Designing a minibinder for a Streptomyces DUF4265 protein

How does a small protein cover oily groups when there are charges all around them? That was the problem posed by this site on a DUF4265 domain-containing protein from Streptomyces, where aromatic and aliphatic side chains lay among acids and arginines. Every structure and outcome here was computed, with binding judged from predicted complexes rather than measured.

The target sequence: MESQQGATADEVVAVTPVDDGHYLVRLSPGFCRGIAAGDVIAYDERNKSARVVERGGNIAVQVFHARVPADVIESFKGNAATIGGRVDGELESLVVLTFPVRVGFPSIESLLATLPEDGVEWEYGNVFDEQGEPLTWWKDIA

The starting binder: MRRFRRDAYRLVVVDPEQAAGIVRYVVSRFRDPDIIVGALRNLANMPVYRDAALALARELGVEIEPNPYAPLLQ

Computed backbone of the complex, before any changes:
Amino acid sequence: MESQQGATADEVVAVTPVDDGHYLVRLSPGFCRGIAAGDVIAYDERNKSARVVERGGNIAVQVFHARVPADVIESFKGNAATIGGRVDGELESLVVLTFPVRVGFPSIESLLATLPEDGVEWEYGNVFDEQGEPLTWWKDIA
Amino acid sequence: MRRFRRDAYRLVVVDPEQAAGIVRYVVSRFRDPDIIVGALRNLANMPVYRDAALALARELGVEIEPNPYAPLLQ
Repeated sequence: MESQQGATADEVVAVTPVDDGHYLVRLSPGFCRGIAAGDVIAYDERNKSARVVERGGNIAVQVFHARVPADVIESFKGNAATIGGRVDGELESLVVLTFPVRVGFPSIESLLATLPEDGVEWEYGNVFDEQGEPLTWWKDIA
Repeated sequence: MRRFRRDAYRLVVVDPEQAAGIVRYVVSRFRDPDIIVGALRNLANMPVYRDAALALARELGVEIEPNPYAPLLQ
């Protein structure tokens, strides 16, 4: 652990190249902030830095859970699909969902409210910055 | 024309400073102790987040995976 730069600190994000240095994000990541499936990012391999250059019009939702029965989680995933969402990733205690922005925040939040109040906490992956301020990209699309 | 799986790349988008910020942000938004432990454990299983997750767990007094060789691939 002697690397001053944390040489092993990179998240793997599923992408498809679309231009030199530009990549289409295929799946909303589980932990990266500010991006979602459908976004085009500019990625500098030398500096390991990324920025969104074009929003794909999707909202990422990260649902963390504990003590929730598996059948409740499976039913929730099915219900997400009925309103136009999809599951982009799943880990123990984490489900990553992607919704087209036109589904709307109220519909997404109504769906999330069907999960048990105890043992579920969720947040948007690409709606707020690190300071908790809205990113506002959806206002230009809607 | 849709590209097949061999044209999909896994790509590095987070440097160490972003990883520490992401870990702290994720954990600071949660209140349920079991969710906090689960999130820290999941983050510690990913090499990109491991050091930051272990450091934050130590700061919070939370016991998580003592083995840094996360099960994802080792």

The binder laid an N-terminal loop along a target strand, while its first two helices and the loop between them met the target's F31, F64 and their neighbours. Each variant was made from the best design so far and compared with it, and every swap names a binder residue.

1. We began with Y9R+I35L. Y9 lay against target V15 and P17, making a backbone hydrogen bond with V15, while I35, in helix 2, nestled among target F64, H65, G119, V120 and E121. Predicted affinity was lower. The variant could not be placed reliably on the target, so neither swap could be singled out.

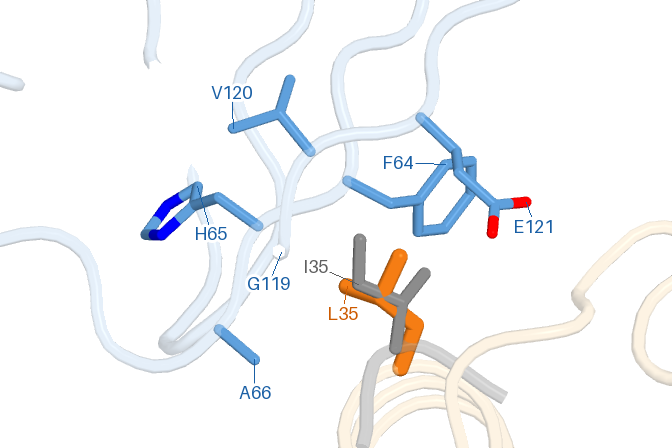
I35L beside target F64, H65 and G119 to E121, with the old side chain gray, the new one orange and the target's residues blue. Only one of the repeated predictions is pictured each time, with dashes for its possible hydrogen bonds; the description keeps to bonds found in a majority of the models.

2. A8Y+D34P changed a loop alanine that touched target R26 and a helix 2 aspartate that formed a salt bridge with target R67. The pair lowered predicted affinity and left the binding arrangement uncertain. Proline cannot make that salt bridge and tyrosine needs far more room than alanine, but either explanation was conjecture.

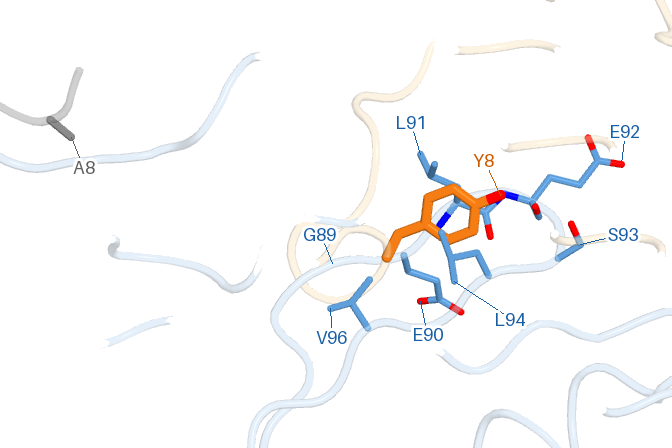
A8Y near target G89 to L94 and V96, with the variant laid onto the earlier design's pose.

3. Next came L11H+V14T+D15R+G38M. In the N-terminal loop, L11 rested on target V15, Y23 and Y43, V14 met target C32, and D15 grazed target K48. G38, in helix 2, just reached target S93. Predicted affinity came out lower, with no dependable model of the complex. Making two oily contacts more polar may have hurt, though the four swaps could not be separated.

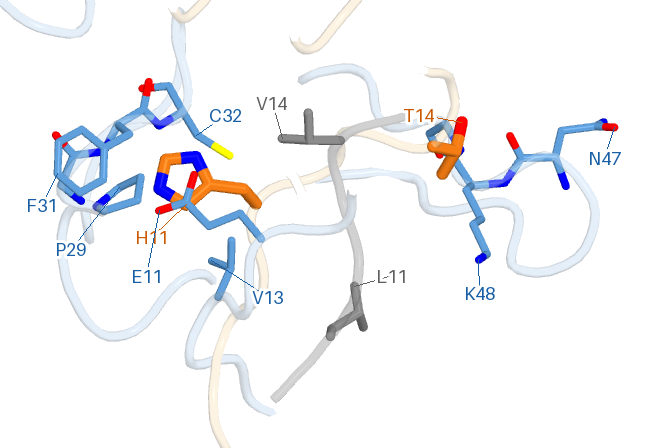
L11H and V14T with target E11, V13, P29 to C32 and N47 to S49, the variant laid onto the earlier design's pose.

4. In N42D+D51A, the helix 2 asparagine had touched target F31 and hydrogen-bonded to target S93, while D51, in helix 3, had no lasting partner on the target. Predicted affinity was far higher, and both swaps were carried forward. The binder shifted, and D42 lay against target L91 and bonded to both the side chain and backbone of S93. Binder G38 gained a backbone bond to S93 too, while A51 stayed clear. A carboxylate accepts hydrogen bonds well, so it plausibly gripped this loop more firmly, although D51A may have contributed indirectly.

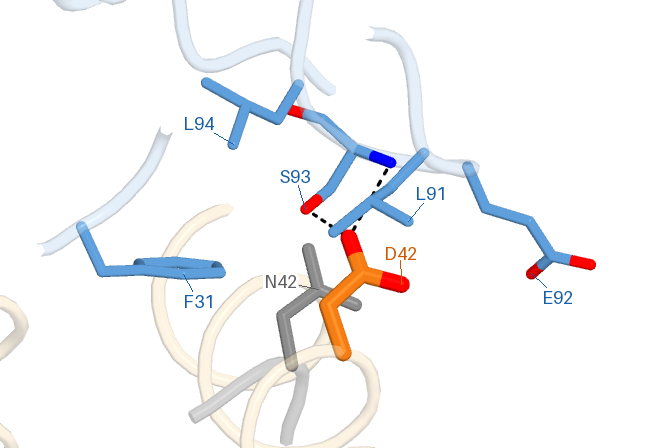
N42D beside target F31 and L91 to L94.

5. I35V removed one carbon from a side chain that now touched target F64, H65, A66, G119, V120 and E121. The result was a lower predicted affinity. Valine lost A66 and V120, and the binder moved, its D32 finding a hydrogen bond to the backbone of target G119. In this setting, the smaller side chain probably filled the hollow less well.

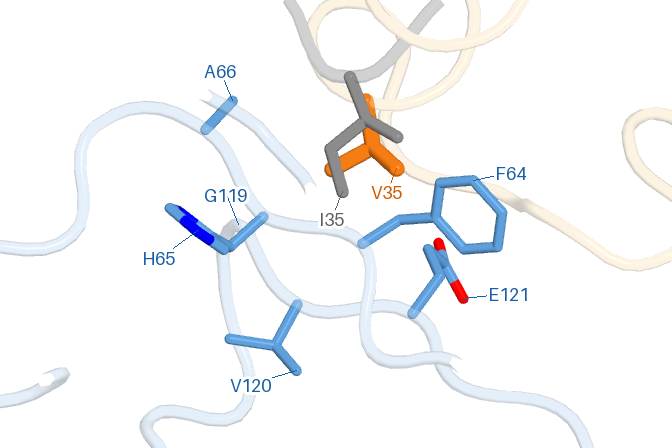
I35V among target F64 to A66 and G119 to E121.

6. R5A+D42N trimmed a loop arginine with no regular target contact and restored the amide where D42 had held target L91 and S93. Predicted affinity was lower. N42 touched target F31 and L91 and kept a bond to S93, but lost the one to its backbone. As the binder shifted, its G38 also let go of S93, and its V13 and V26 came off target Y43 and F31. This strengthened the case for aspartate, though again a second swap was present.

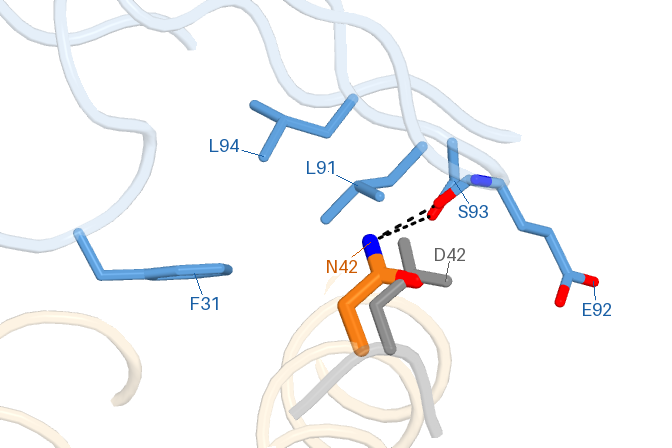
D42N beside target F31 and L91 to L94.

7. V12N replaced a binder loop valine whose backbone bonded to target Y43. Predicted affinity was about the same. Asparagine kept that bond, as one might expect of a contact made through the main chain. Elsewhere, binder Y49 gained a bond to the backbone of target C32, while binder V26 and R29 packed less against the target.

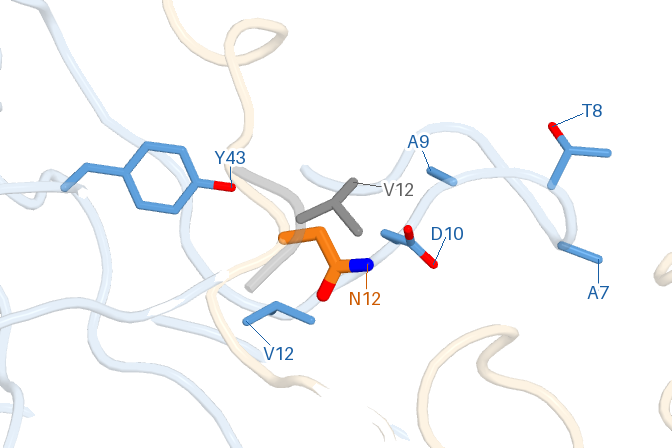
V12N with target A7 to D10, V12 and Y43.

8. I35N put an amide where isoleucine sat between target F64 to A66 and G119 to E121. Predicted affinity was far lower, and no reliable placement emerged. Asparagine is close to isoleucine in size, so polarity was the likely trouble: burying an amide costs it its bonds to water, and this hollow may have offered no replacements.

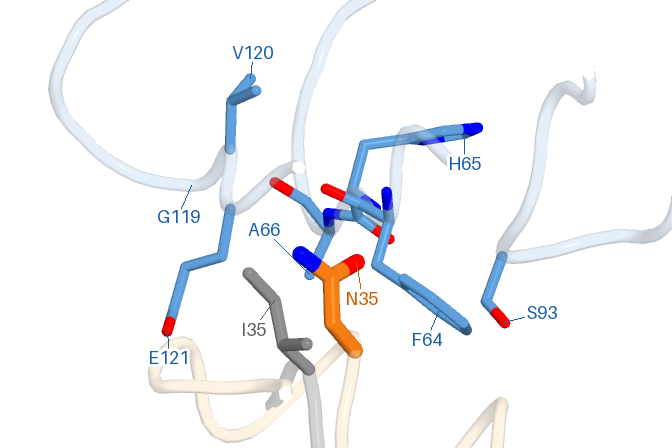
I35N among target F64 to A66, S93 and G119 to E121, with the variant laid onto the earlier design's pose.

9. F4V shrank a residue near the binder's N terminus that made no consistent contact with the target. Predicted affinity hardly moved. Although the binder shifted, valine found no partner either, suggesting that this position lay outside the working interface.

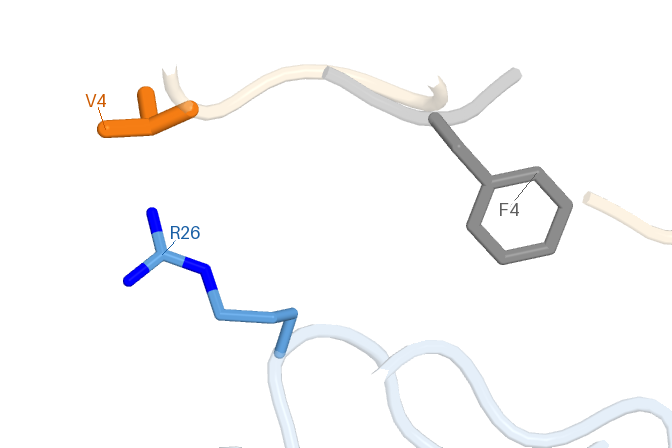
F4V and target R26, with the old binder laid onto the new pose.

10. M46Q altered the loop after helix 2, where methionine leaned on target E11 and F31. This variant had higher predicted affinity and became the best design so far. Glutamine itself only brushed target F31 and L91, but the binder settled differently. Its Y25 bonded to target E123, its L73 reached target F31, and its Q74 bonded to the backbone of target A14. The benefit therefore seemed indirect, perhaps because giving up the methionine's contacts let the C-terminal tail come in.

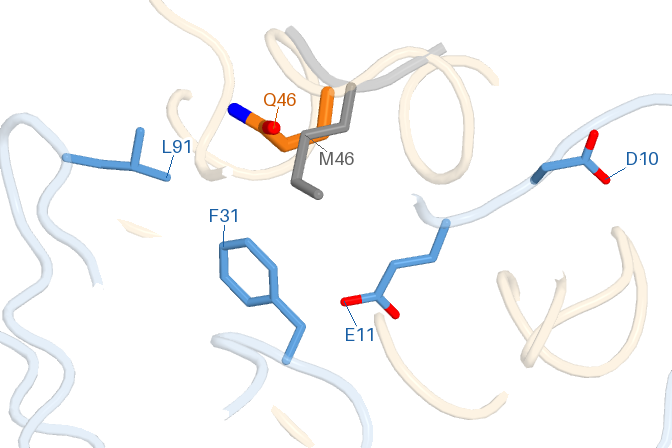
M46Q with target D10, E11, F31 and L91.

11. L11V+I35L+R41H+V48I touched four parts of the site. L11 lay on target V15 and Y43, I35 filled the hollow by target F64, R41 skimmed target E92, and V48 met target D10. Predicted affinity was essentially unchanged. The replacements kept most of those contacts, with L35 missing only V120, and V11 added backbone bonds to target E11 and V12. Meanwhile, binder R31 and D32 lost their bonds to target E121, and binder Q74 its bond to target A14. Gains and losses may have cancelled.

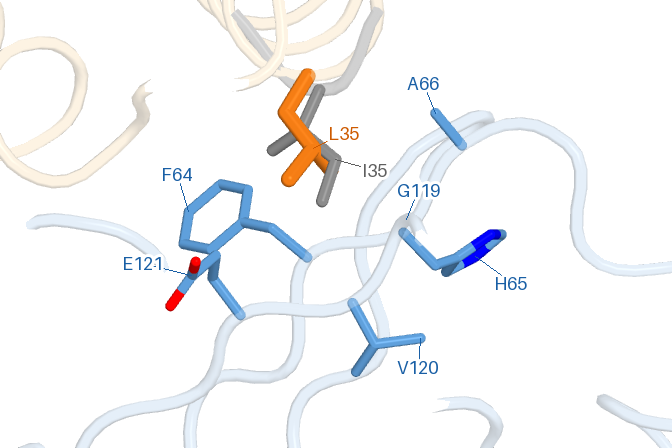
I35L among target F64 to A66 and G119 to E121.

12. L11I moved the branch point of the side chain resting on target V15 and Y43. Predicted affinity ended up lower. Isoleucine still touched both and even added a backbone bond with target V13, so the contacts did not explain the result. Nor was branching near the backbone a sufficient answer, since valine had been tolerated here alongside other swaps.

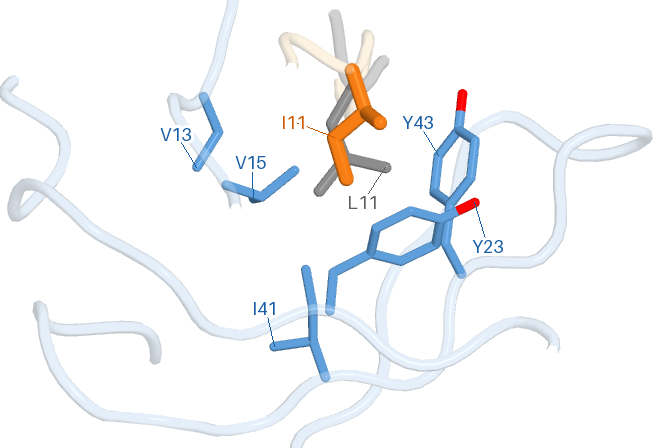
L11I with target V13, V15, Y23, I41 and Y43.

13. Y9R, by itself, replaced the ring lying over target V15 and P17. Predicted affinity stayed roughly level. Arginine kept P17 and traded packing on V15 for a backbone bond with it, while binder Q74 lost its bond to target A14. Its long aliphatic stem could apparently stand in for part of the ring.

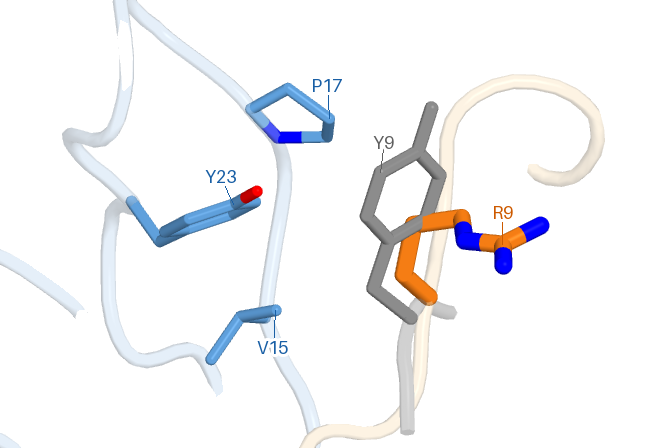
Y9R with target V15, P17 and Y23.

14. In V12N+D15T+I35V+Y69D, binder V12 had touched target D10 and bonded through its backbone to target Y43, and I35 had occupied its usual hollow. Neither D15 nor Y69, both in loops, had a steady partner. Predicted affinity was higher, and all four swaps were kept. N12 added a hydrogen bond to target D10, T15 grazed target N47 and K48, and D69 stayed free. V35 again gave up target A66 and V120, as binder D32 bonded to the backbone of target G119. Binder Y25 and G38 lost their bonds to target E123 and S93. Singly, on an earlier design, V12N had been neutral and I35V unfavourable, so the gain could only be assigned to the combination in this setting.

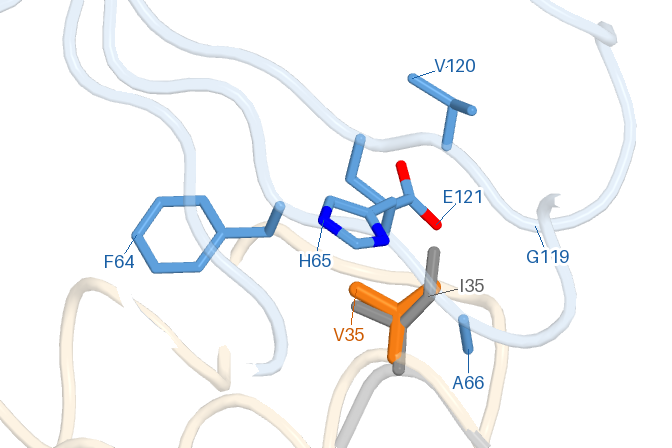
I35V among target F64 to A66 and G119 to E121.

15. R29Y+Q74M changed a helix 1 arginine paired with target E123 and the terminal glutamine, which bonded to the backbone of target V12 and A14 and touched target V13 and L27. There was little change in predicted affinity. Y29 left the interface and M74 only skimmed A14 and L27, while binder Y25 turned from target R33 to bond with E123. That exchange may have offset some of the losses.

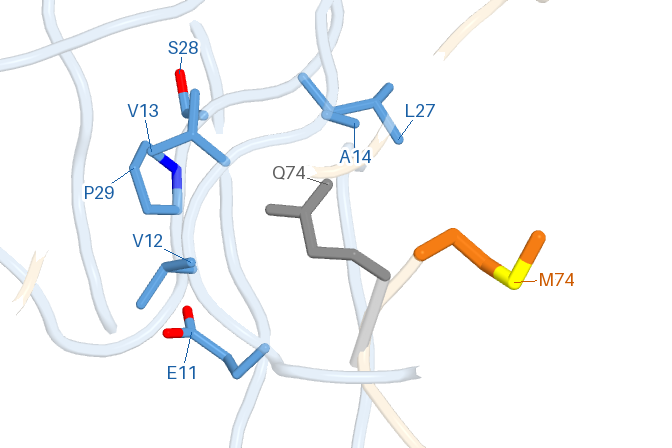
Q74M with target E11 to A14 and L27 to P29.

16. F30H changed the ring between helices 1 and 2 that lay against target F64 and E121. Predicted affinity held about steady. Histidine kept both contacts and hydrogen-bonded to E121, though binder D32 lost its bond to target G119 and sat near the like charge of E121. A position bordering both a ring and an acid could apparently accept some polarity.

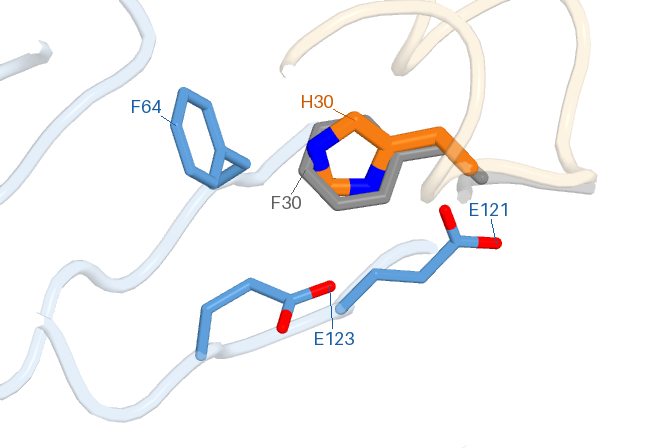
F30H with target F64, E121 and E123.

17. A8P+F30L+D34Q+Y49H involved light contact between A8 and target R26, packing of F30 on target F64 and E121, the salt bridge from D34 to target R67, and packing of Y49 on target F31. Predicted affinity was much as before. P8 brushed target V15 and T16, L30 kept both neighbours, Q34 touched R67 without the charge pairing, and H49 only grazed F31. Binder D32 was no longer close to the like charge of target D118, which may have compensated.

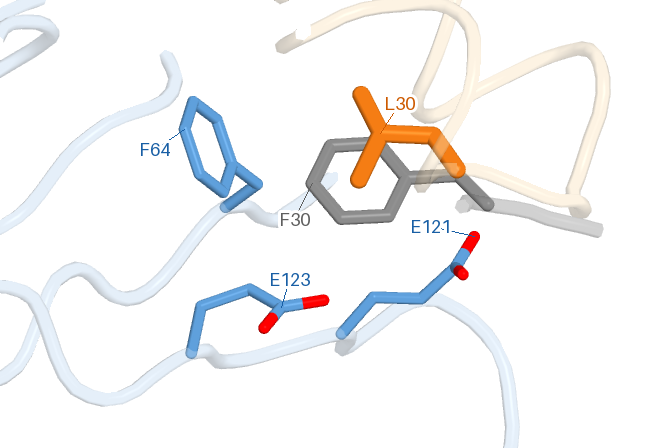
F30L with target F64, E121 and E123.

18. Y25W enlarged a helix 1 ring that lay against target R33 and hydrogen-bonded to it. Predicted affinity remained about the same. Tryptophan lost the bond but spread across target R33 and E123, so broader packing may have made up the difference.

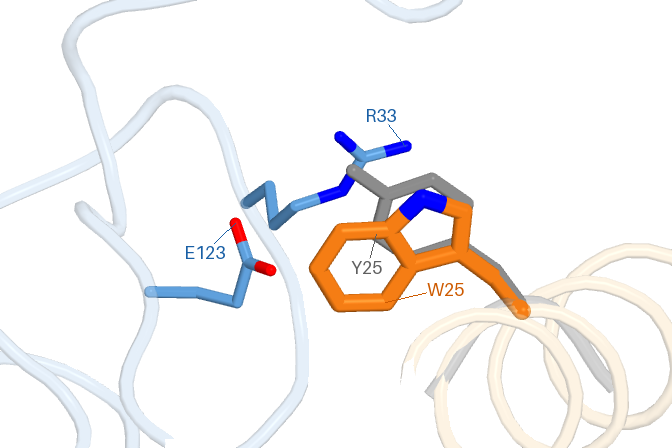
Y25W with target R33 and E123.

The best design overall was variant 14, carrying V12N+D15T+I35V+N42D+M46Q+D51A+Y69D. Its predicted affinity was far higher than the starting binder's, and its interface was modelled with confidence.

Its sequence: MRRFRRDAYRLNVVTPEQAAGIVRYVVSRFRDPDVIVGALRDLANQPVYRAAALALARELGVEIEPNPDAPLLQ

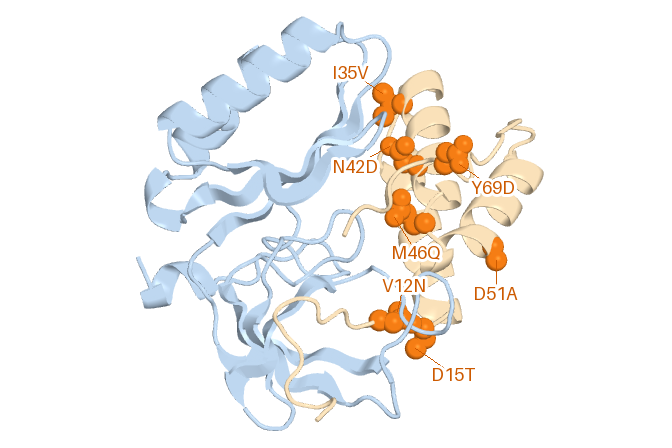
The whole final complex, with the target pale blue, the binder pale orange and the side chains that differ from the start shown as orange spheres.

So what did this target want? The predictions favoured a hydrophobic side chain at binder position 35, beside target F64, where isoleucine, leucine and valine each served in some settings. They favoured aspartate at binder 42, bonding to target S93, and glutamine over methionine at 46, accompanied by the tail's L73 reaching target F31. Along the target's V13 to P17 strand, they favoured a loop held by backbone bonds, with leucine at binder 11 covering target V15, Y23 and Y43.

There was more latitude at binder 9, 12, 25 and 30, provided the backbone bonds or packing survived, and the salt bridges from binder 29 and 34 could each be given up alongside other swaps. The clearest things to avoid, by these predictions, were asparagine at 35 and isoleucine at 11, and probably a return to asparagine at 42.